A tyrosine on one helix of the target, a BolA family protein from an unclassified Polynucleobacter, lies near an exposed strand edge and a group of histidines. The binder modelled against this site is a nanobody (VHH). All structures and effects on binding described here are a prediction model's estimates, presumably reasonable but never measured.

The target sequence is: MDTSNSTSRNGRIDKYEVALKQALPIDSLKIEDESHLHAGHVGAQGGAGHYRIFIKTPAFNGLTRVQQHRLVYDALSAWMPDEIHALAIVIQ

The starting nanobody is: QVQLVESGGGLVQPGGRLRLSCAASGFTSSIEYFQWYRQSPGTERELVAAIDVGSGRTDYGDSVKGRFTISRDNAKTTVYLEMNSLKPEDTATYYCSAKEGEWLYWGRGTQVTVSS

Modelled complex:
């Protein structure tokens, strides 16, 4: 089996990072593909995955947790649900 | 395998009504809340309705208050959106979303078209 799965996922993270940086002033950002931790959801190239986002941004100041999550979701909405099946946000 | 599958969309005349369903499966713990969002081409994704599973509290977007009702079937993890007095501006793809633990999940959406 080719390693197309890992290559496809790496390309996705790069564009998510670009989209977040274009939408928000970023102090720190890390995105992890956790699809391998969720029982059999690692699919063929183009399958939707589980992503965890570690993010620090002054744009969150004064916002509720729901509002903070909304800023992240809006920046990535173009890829939901086709690429992003589930999203977890870790605010730093 | 968590899945959210929307259904019940379609073509309807102005003043009509539709009921959307969102079937949630594969969840292994408590779902915190369900939401319905919608999006038309060229617009931002708009919150339509939300329901907190624990308290039963509901919230609605200003544009749909009094016309739409969110509810759920306690015996199943199914959420409904009852849409009455439909208008052409309600034309959109409607998405179901659910939060379980730290994870937010989205469905693929169902199309609602309000046109004569």
């Amino acid at each position: 089996m080719d390693t197309s799965n890992s290559t496809s996922r790496n390309g996705r993270i790069d564009k998510y990072e670009v989209a977040l940086k274009q939408a928000l002033p970023i102090d720190s950002l890390k995105i992890e593909d956790e699809s391998h931790l969720h029982a059999g959801h690692v699919g063929a190239q183009g399958g939707a995955g589980h992503y965890r986002i570690f993010i620090k941004t002054p744009a969150f100041n004064g916002l509720t947790r729901v509002q903070q999550h909304r800023l992240v979701y809006d920046a990535l909405s173009a890829w939901m649900p086709d690429e992003i099946h589930a999203l977890a946000i870790v605010i730093q | 395998q968590v899945q959210l599958v929307e259904s019940g969309g379609g073509l309807v005349q102005p003043g009509g009504r539709l009921r959307l369903s969102c079937a949630a499966s594969g969840f292994t713990s408590s779902i915190e809340y369900f939401q319905w969002y919608r999006q038309s081409p060229g617009t931002e994704r708009e919150l339509v309705a939300a329901i907190d599973v624990g308290s039963g509290r509901t919230d609605y977007g200003d544009s749909v208050k009094g016309r739409f009702t969110i509810s759920r079937d306690n015996a199943k993890t199914t959420v409904y959106l009852e849409m009455n007095s439909l208008k052409p501006e309600d034309t959109a793809t409607y998405y179901c979303s659910a939060k379980e633990g730290e994870w937010l999940y989205w469905g693929r959406g169902t199309q609602v078209t309000v046109s004569s």

Numbering is sequential along each chain and follows no antibody scheme. At the start, the binder's CDR3 makes most of the contacts, with Leu104 resting against that target tyrosine, Tyr73, and pairing its backbone with target Leu87.

The first mutant, Trp103Arg + Tyr105Leu, scores far below the starting design. The original tryptophan lies against target Glu34, His38, His50, Tyr51 and the strand from Ala86 to Ala88, while the tyrosine covers target His50, His85 and Ala86. Without them the binder cannot be placed reliably, perhaps because it loses so much aromatic surface, although neither swap can be blamed individually.

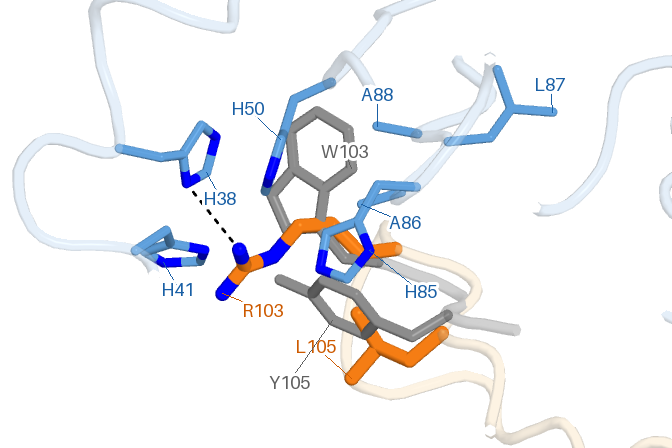
Trp103Arg + Tyr105Leu near target His38, His50 and His85 to Ala88, with old side chains gray, new ones orange and target residues blue. Dashes in these pictures mark polar contacts in a single prediction; the description keeps to bonds found in a majority of the models.

Glu102Ser is predicted to bind worse. The glutamate forms a salt bridge with target Arg52 that a short, neutral serine cannot replace, and the modelled complex becomes uncertain. The charge pair probably helps to position CDR3.

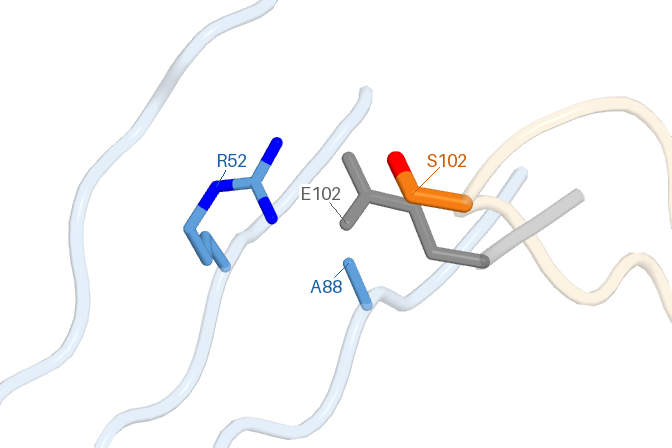
Glu102Ser beside target Arg52 and Ala88.

Leu104Thr scores about level with the starting design and is not kept. Threonine preserves the contact with target Tyr73 and the backbone pairing with target Leu87, and adds a hydrogen bond to Tyr73. Binder Trp106 also gains a backbone bond to target His85. These gains may only offset the loss of leucine's hydrophobic bulk.

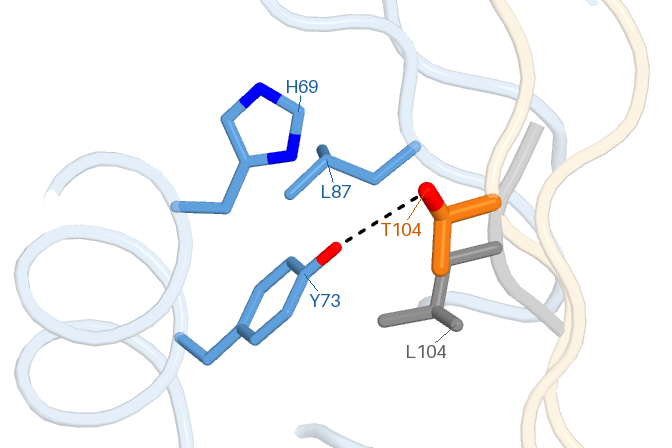
Leu104Thr among target His69, Tyr73 and Leu87.

For Glu100Gly + Leu104Thr, the predicted effect is positive, making this the best design so far. The threonine behaves as before, and binder position 100 has no lasting contact in either form. Elsewhere, binder Tyr33 gains a hydrogen bond to target Tyr73, and binder Arg45 meets target Ser77. Since threonine alone is neutral, the glycine appears to matter, by itself or in combination, perhaps by letting the loop settle differently.

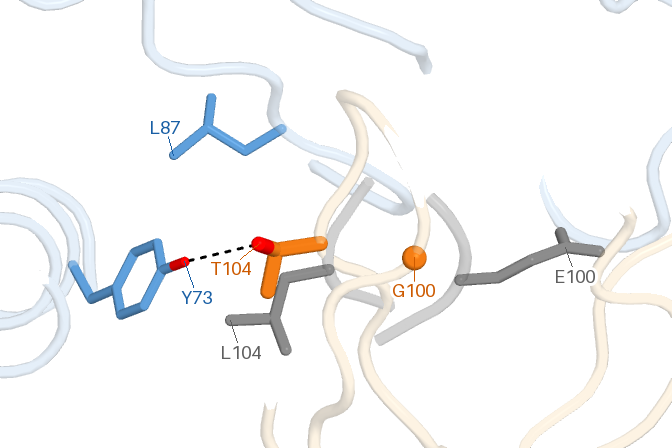
Glu100Gly + Leu104Thr with target Tyr73 and Leu87.

Tyr33Val + Asp59Pro scores below this new design. Binder Tyr33 leans on target Val66 and hydrogen-bonds to target His69 and Tyr73, whereas valine makes no persistent contact. Lost reach is a plausible cause, but proline could also disturb CDR2, even though neither residue at position 59 steadily touches the target here.

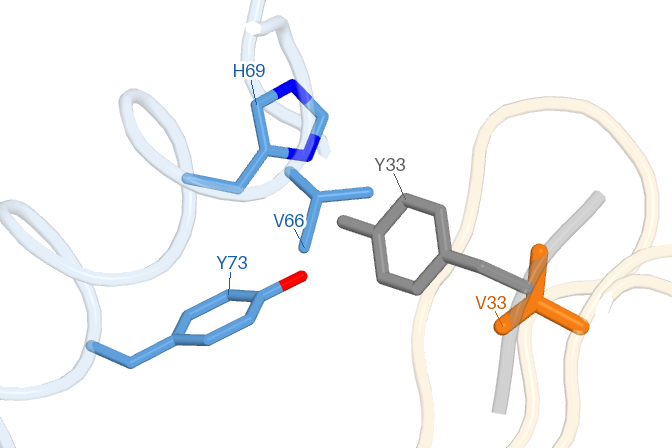
Tyr33Val opposite target Val66, His69 and Tyr73.

The predicted effect of Glu102Asp + Tyr105Leu is negative. Aspartate still pairs with target Arg52, and leucine still lies against target His85 and Ala86, so the contacts do not explain the decline.

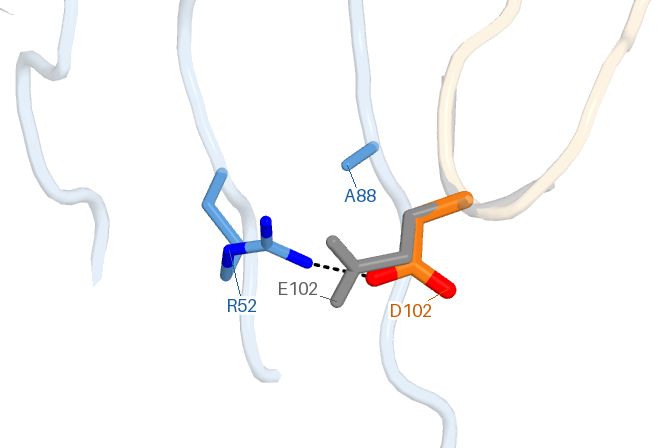
Glu102Asp next to target Arg52 and Ala88.

Thr104Met + Tyr105Asp is predicted to bind far worse. Methionine lacks the hydroxyl that bonds to target Tyr73, and aspartate puts a charge where a ring covered target His85 and Ala86. No dependable binding arrangement emerges, and either swap could be responsible.

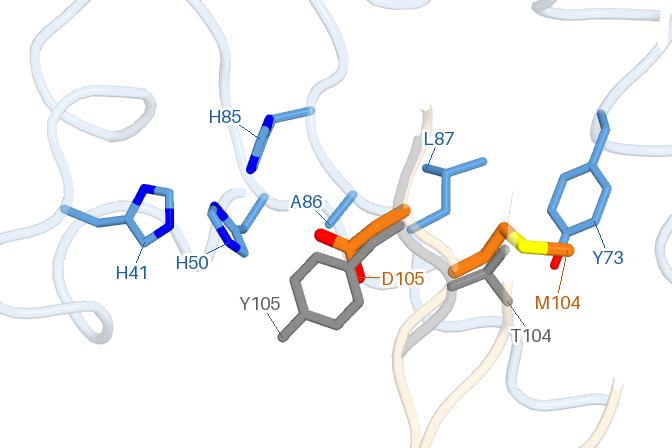
Thr104Met + Tyr105Asp with target Tyr73, His85, Ala86 and Leu87.

Thr104Ile + Tyr105Ser scores below the best design so far. Isoleucine keeps the backbone pairing and touches target His69 and Tyr73, but gives up the side-chain hydrogen bond. Serine only grazes target His85 and Ala86, and binder Trp103 loses contact with target Glu34. The added hydrophobic contact apparently fails to compensate.

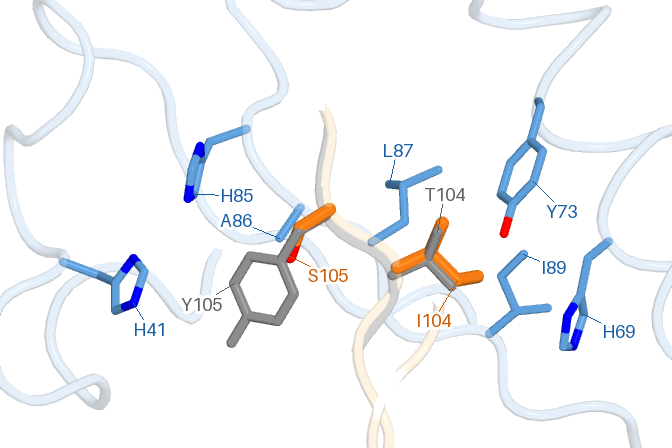
Thr104Ile + Tyr105Ser near target His69, Tyr73, His85 and Ala86.

Gly54Ser + Lys99Phe is predicted to bind better, and both swaps are carried forward. Where lysine touches only target His69, phenylalanine also reaches target Arg65, which gains a salt bridge with binder Glu32. A neutral ring plausibly suits this basic patch better than another positive charge. Binder position 54 makes no steady contact before or after, though a contribution from it cannot be excluded.

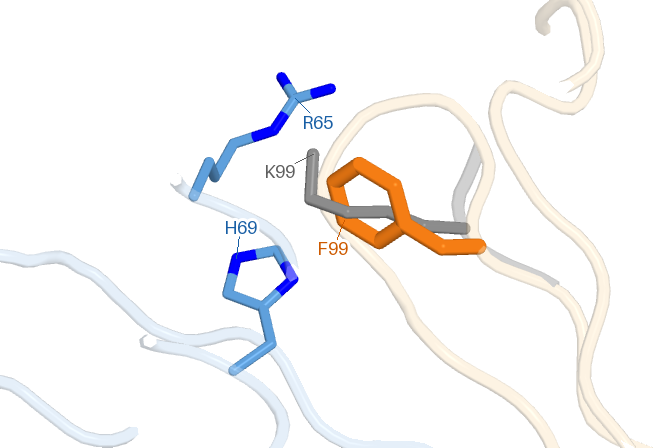
Lys99Phe beside target Arg65 and His69.

Phe99Lys + Thr104Leu, which restores two starting residues, has a strongly negative predicted effect. Lysine lacks the ring's contact with target Arg65. Target Tyr73 loses its hydrogen bonds to binder positions 104 and 33, although leucine still touches it and binder Tyr37 now does too. Those bonds may matter in this setting, but their share is not isolated.

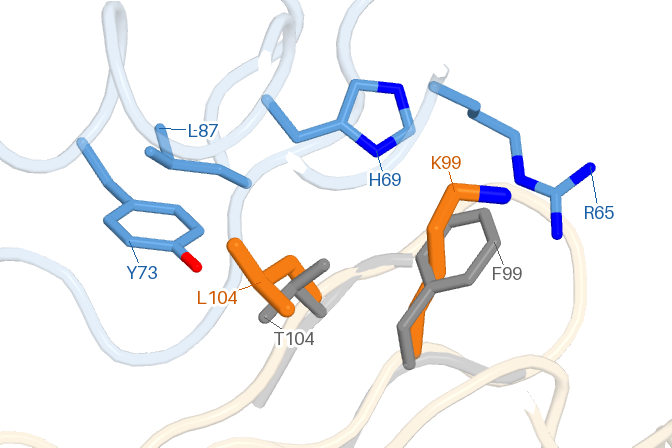
Phe99Lys + Thr104Leu with target Arg65, His69, Tyr73 and Leu87.

Tyr105Glu alone scores far below the best design so far. Glutamate hydrogen-bonds to target His85 but loses the ring's packing against His85 and Ala86, and binder Arg45 slips off target Ser77. This surface seems to need broad coverage more than a polar partner.

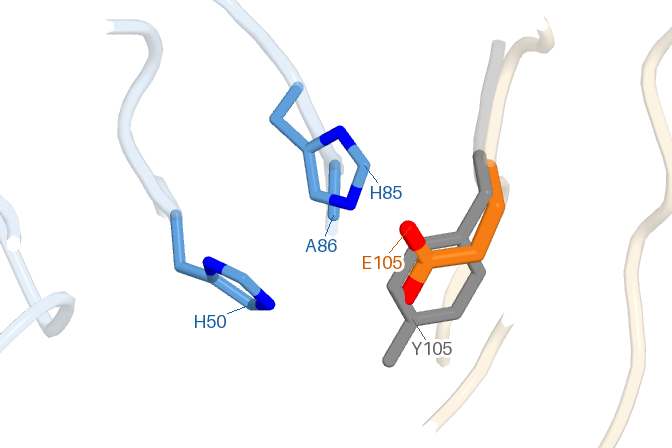
Tyr105Glu near target His50, His85 and Ala86.

With Phe34Met + Phe99Met, the nanobody is predicted to bind worse. Binder Met99 keeps the contacts with target Arg65 and His69, and position 34 has no stable contact either way, leaving no obvious cause at the interface. A flexible chain may fit less snugly than a ring, or the swap at 34 may unsettle the nanobody's own packing.

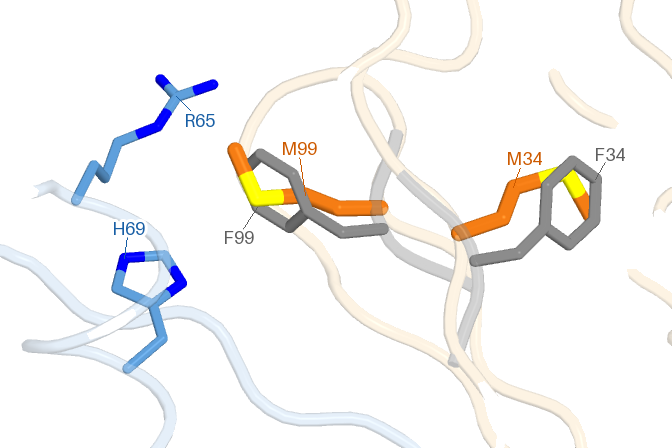
Phe34Met + Phe99Met with target Arg65 and His69.

Glu102Asp + Trp103Tyr has a negative predicted effect. This time aspartate loses the salt bridge to target Arg52 and merely brushes the target strand from Leu87 to Ile89. Tyrosine hydrogen-bonds to target Glu34 and Arg52 but gives up tryptophan's contacts with target His38 and Tyr51, while binder Arg45 parts from target Met80. The new polar bonds seem insufficient to repay these losses.

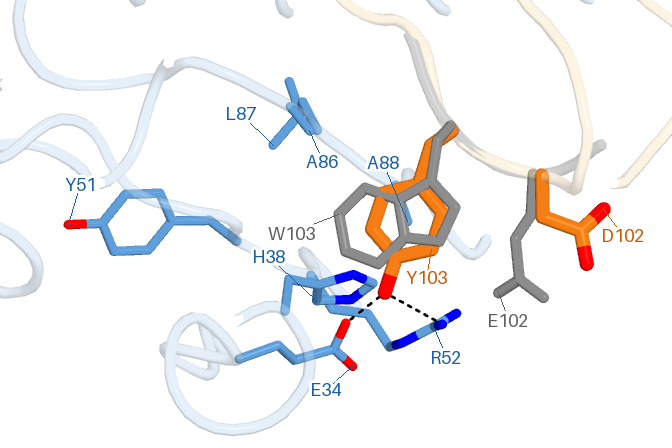
Glu102Asp + Trp103Tyr among target Glu34, His38, Tyr51 and Arg52.

Gln35Glu scores above the best design so far and is kept. The glutamine rests against target Tyr73, whereas the similarly sized glutamate forms a salt bridge with target Arg70. Binder Arg45 also gains a hydrogen bond to the backbone of target Ser77. With side-chain shape nearly unchanged, complementary charge is the likely explanation.

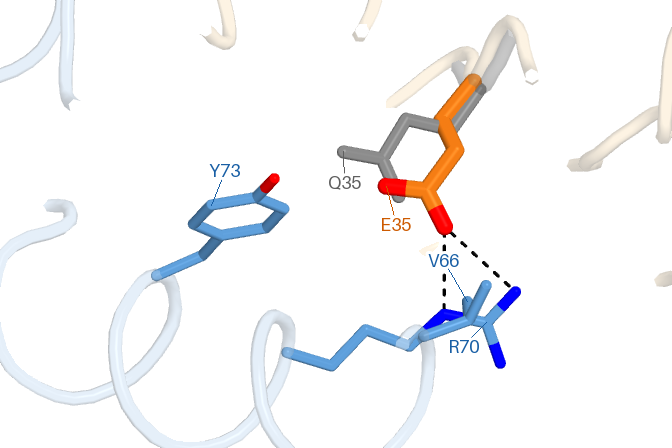
Gln35Glu opposite target Val66, Arg70 and Tyr73.

Tyr33Gly + Glu102Leu is predicted to bind far worse. Glycine removes the side chain that meets target Val66, His69 and Tyr73, and leucine cannot form the salt bridge with target Arg52. The binder's position becomes uncertain, presumably because its holds on both helix and sheet are weakened.

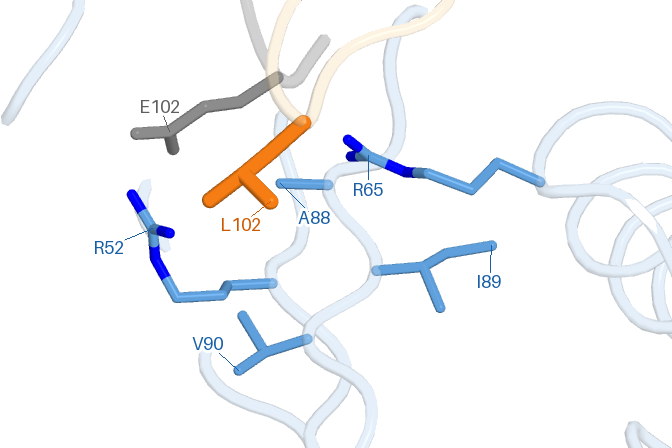
Glu102Leu with target Arg52, Arg65 and Ala88 to Val90.

Glu102Leu + Tyr105Asp scores far below the best design so far. It removes both the partner of target Arg52 and the ring over target His85 and Ala86, and no convincing complex is predicted. This agrees with the earlier single swaps at each position.

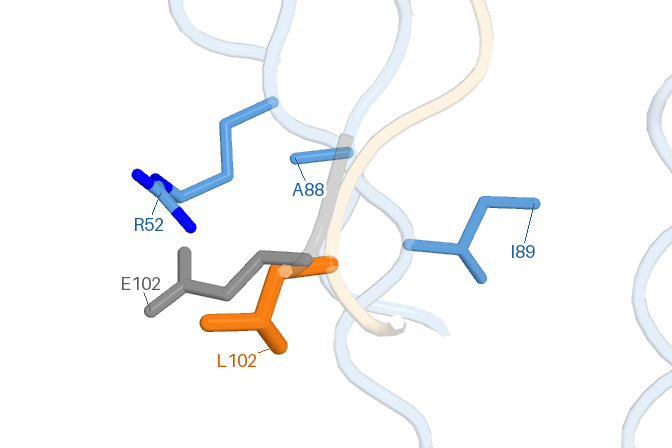
Glu102Leu, laid onto the earlier design's pose, near target Arg52, Ala88 and Ile89.

The best design overall carries Gln35Glu + Gly54Ser + Lys99Phe + Glu100Gly + Leu104Thr. It is predicted to bind far better than the starting nanobody, and its interface is modelled with confidence.

Its sequence is: QVQLVESGGGLVQPGGRLRLSCAASGFTSSIEYFEWYRQSPGTERELVAAIDVSSGRTDYGDSVKGRFTISRDNAKTTVYLEMNSLKPEDTATYYCSAFGGEWTYWGRGTQVTVSS

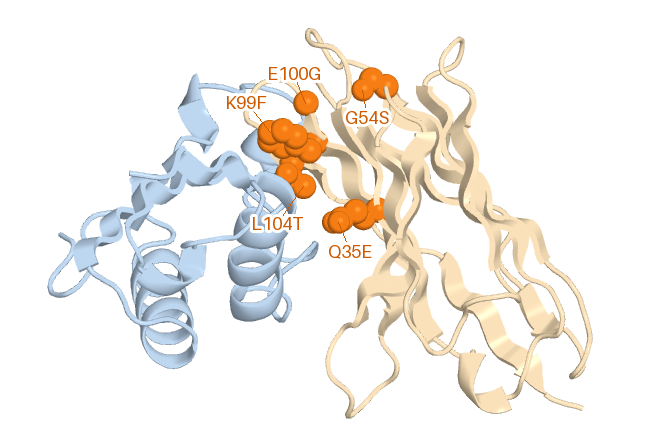
The whole final complex, with the target pale blue, the binder pale orange and side chains that differ from the start as orange spheres.

Against this target, the predictions favor a CDR3 that pairs with the exposed strand, the backbones of binder residues 104 and 106 bonding to target Leu87 and His85. Along that stretch they favor glutamate at 102 to reach target Arg52, tryptophan at 103 to span the surface around target His38, His50 and Tyr51, and tyrosine at 105 to cover target His85 and Ala86. Threonine at 104 offers a hydroxyl to target Tyr73 and is favored together with glycine at 100.

On the helical side, the preferred binder has Tyr33 bonding to target His69 and Tyr73, Phe99 against target Arg65 and His69, and acids facing the arginines: binder Glu32 for target Arg65, and binder Glu35 and Asp59 for target Arg70. The predictions argue against removing the charge at binder position 102 or replacing the ring at 105 with a small or acidic side chain. Mutants that lose the rings at 33, 99 or 103 also score lower, though always in company with another swap. Added negative charge appears useful where it meets a target arginine, and costly where it displaces aromatic packing.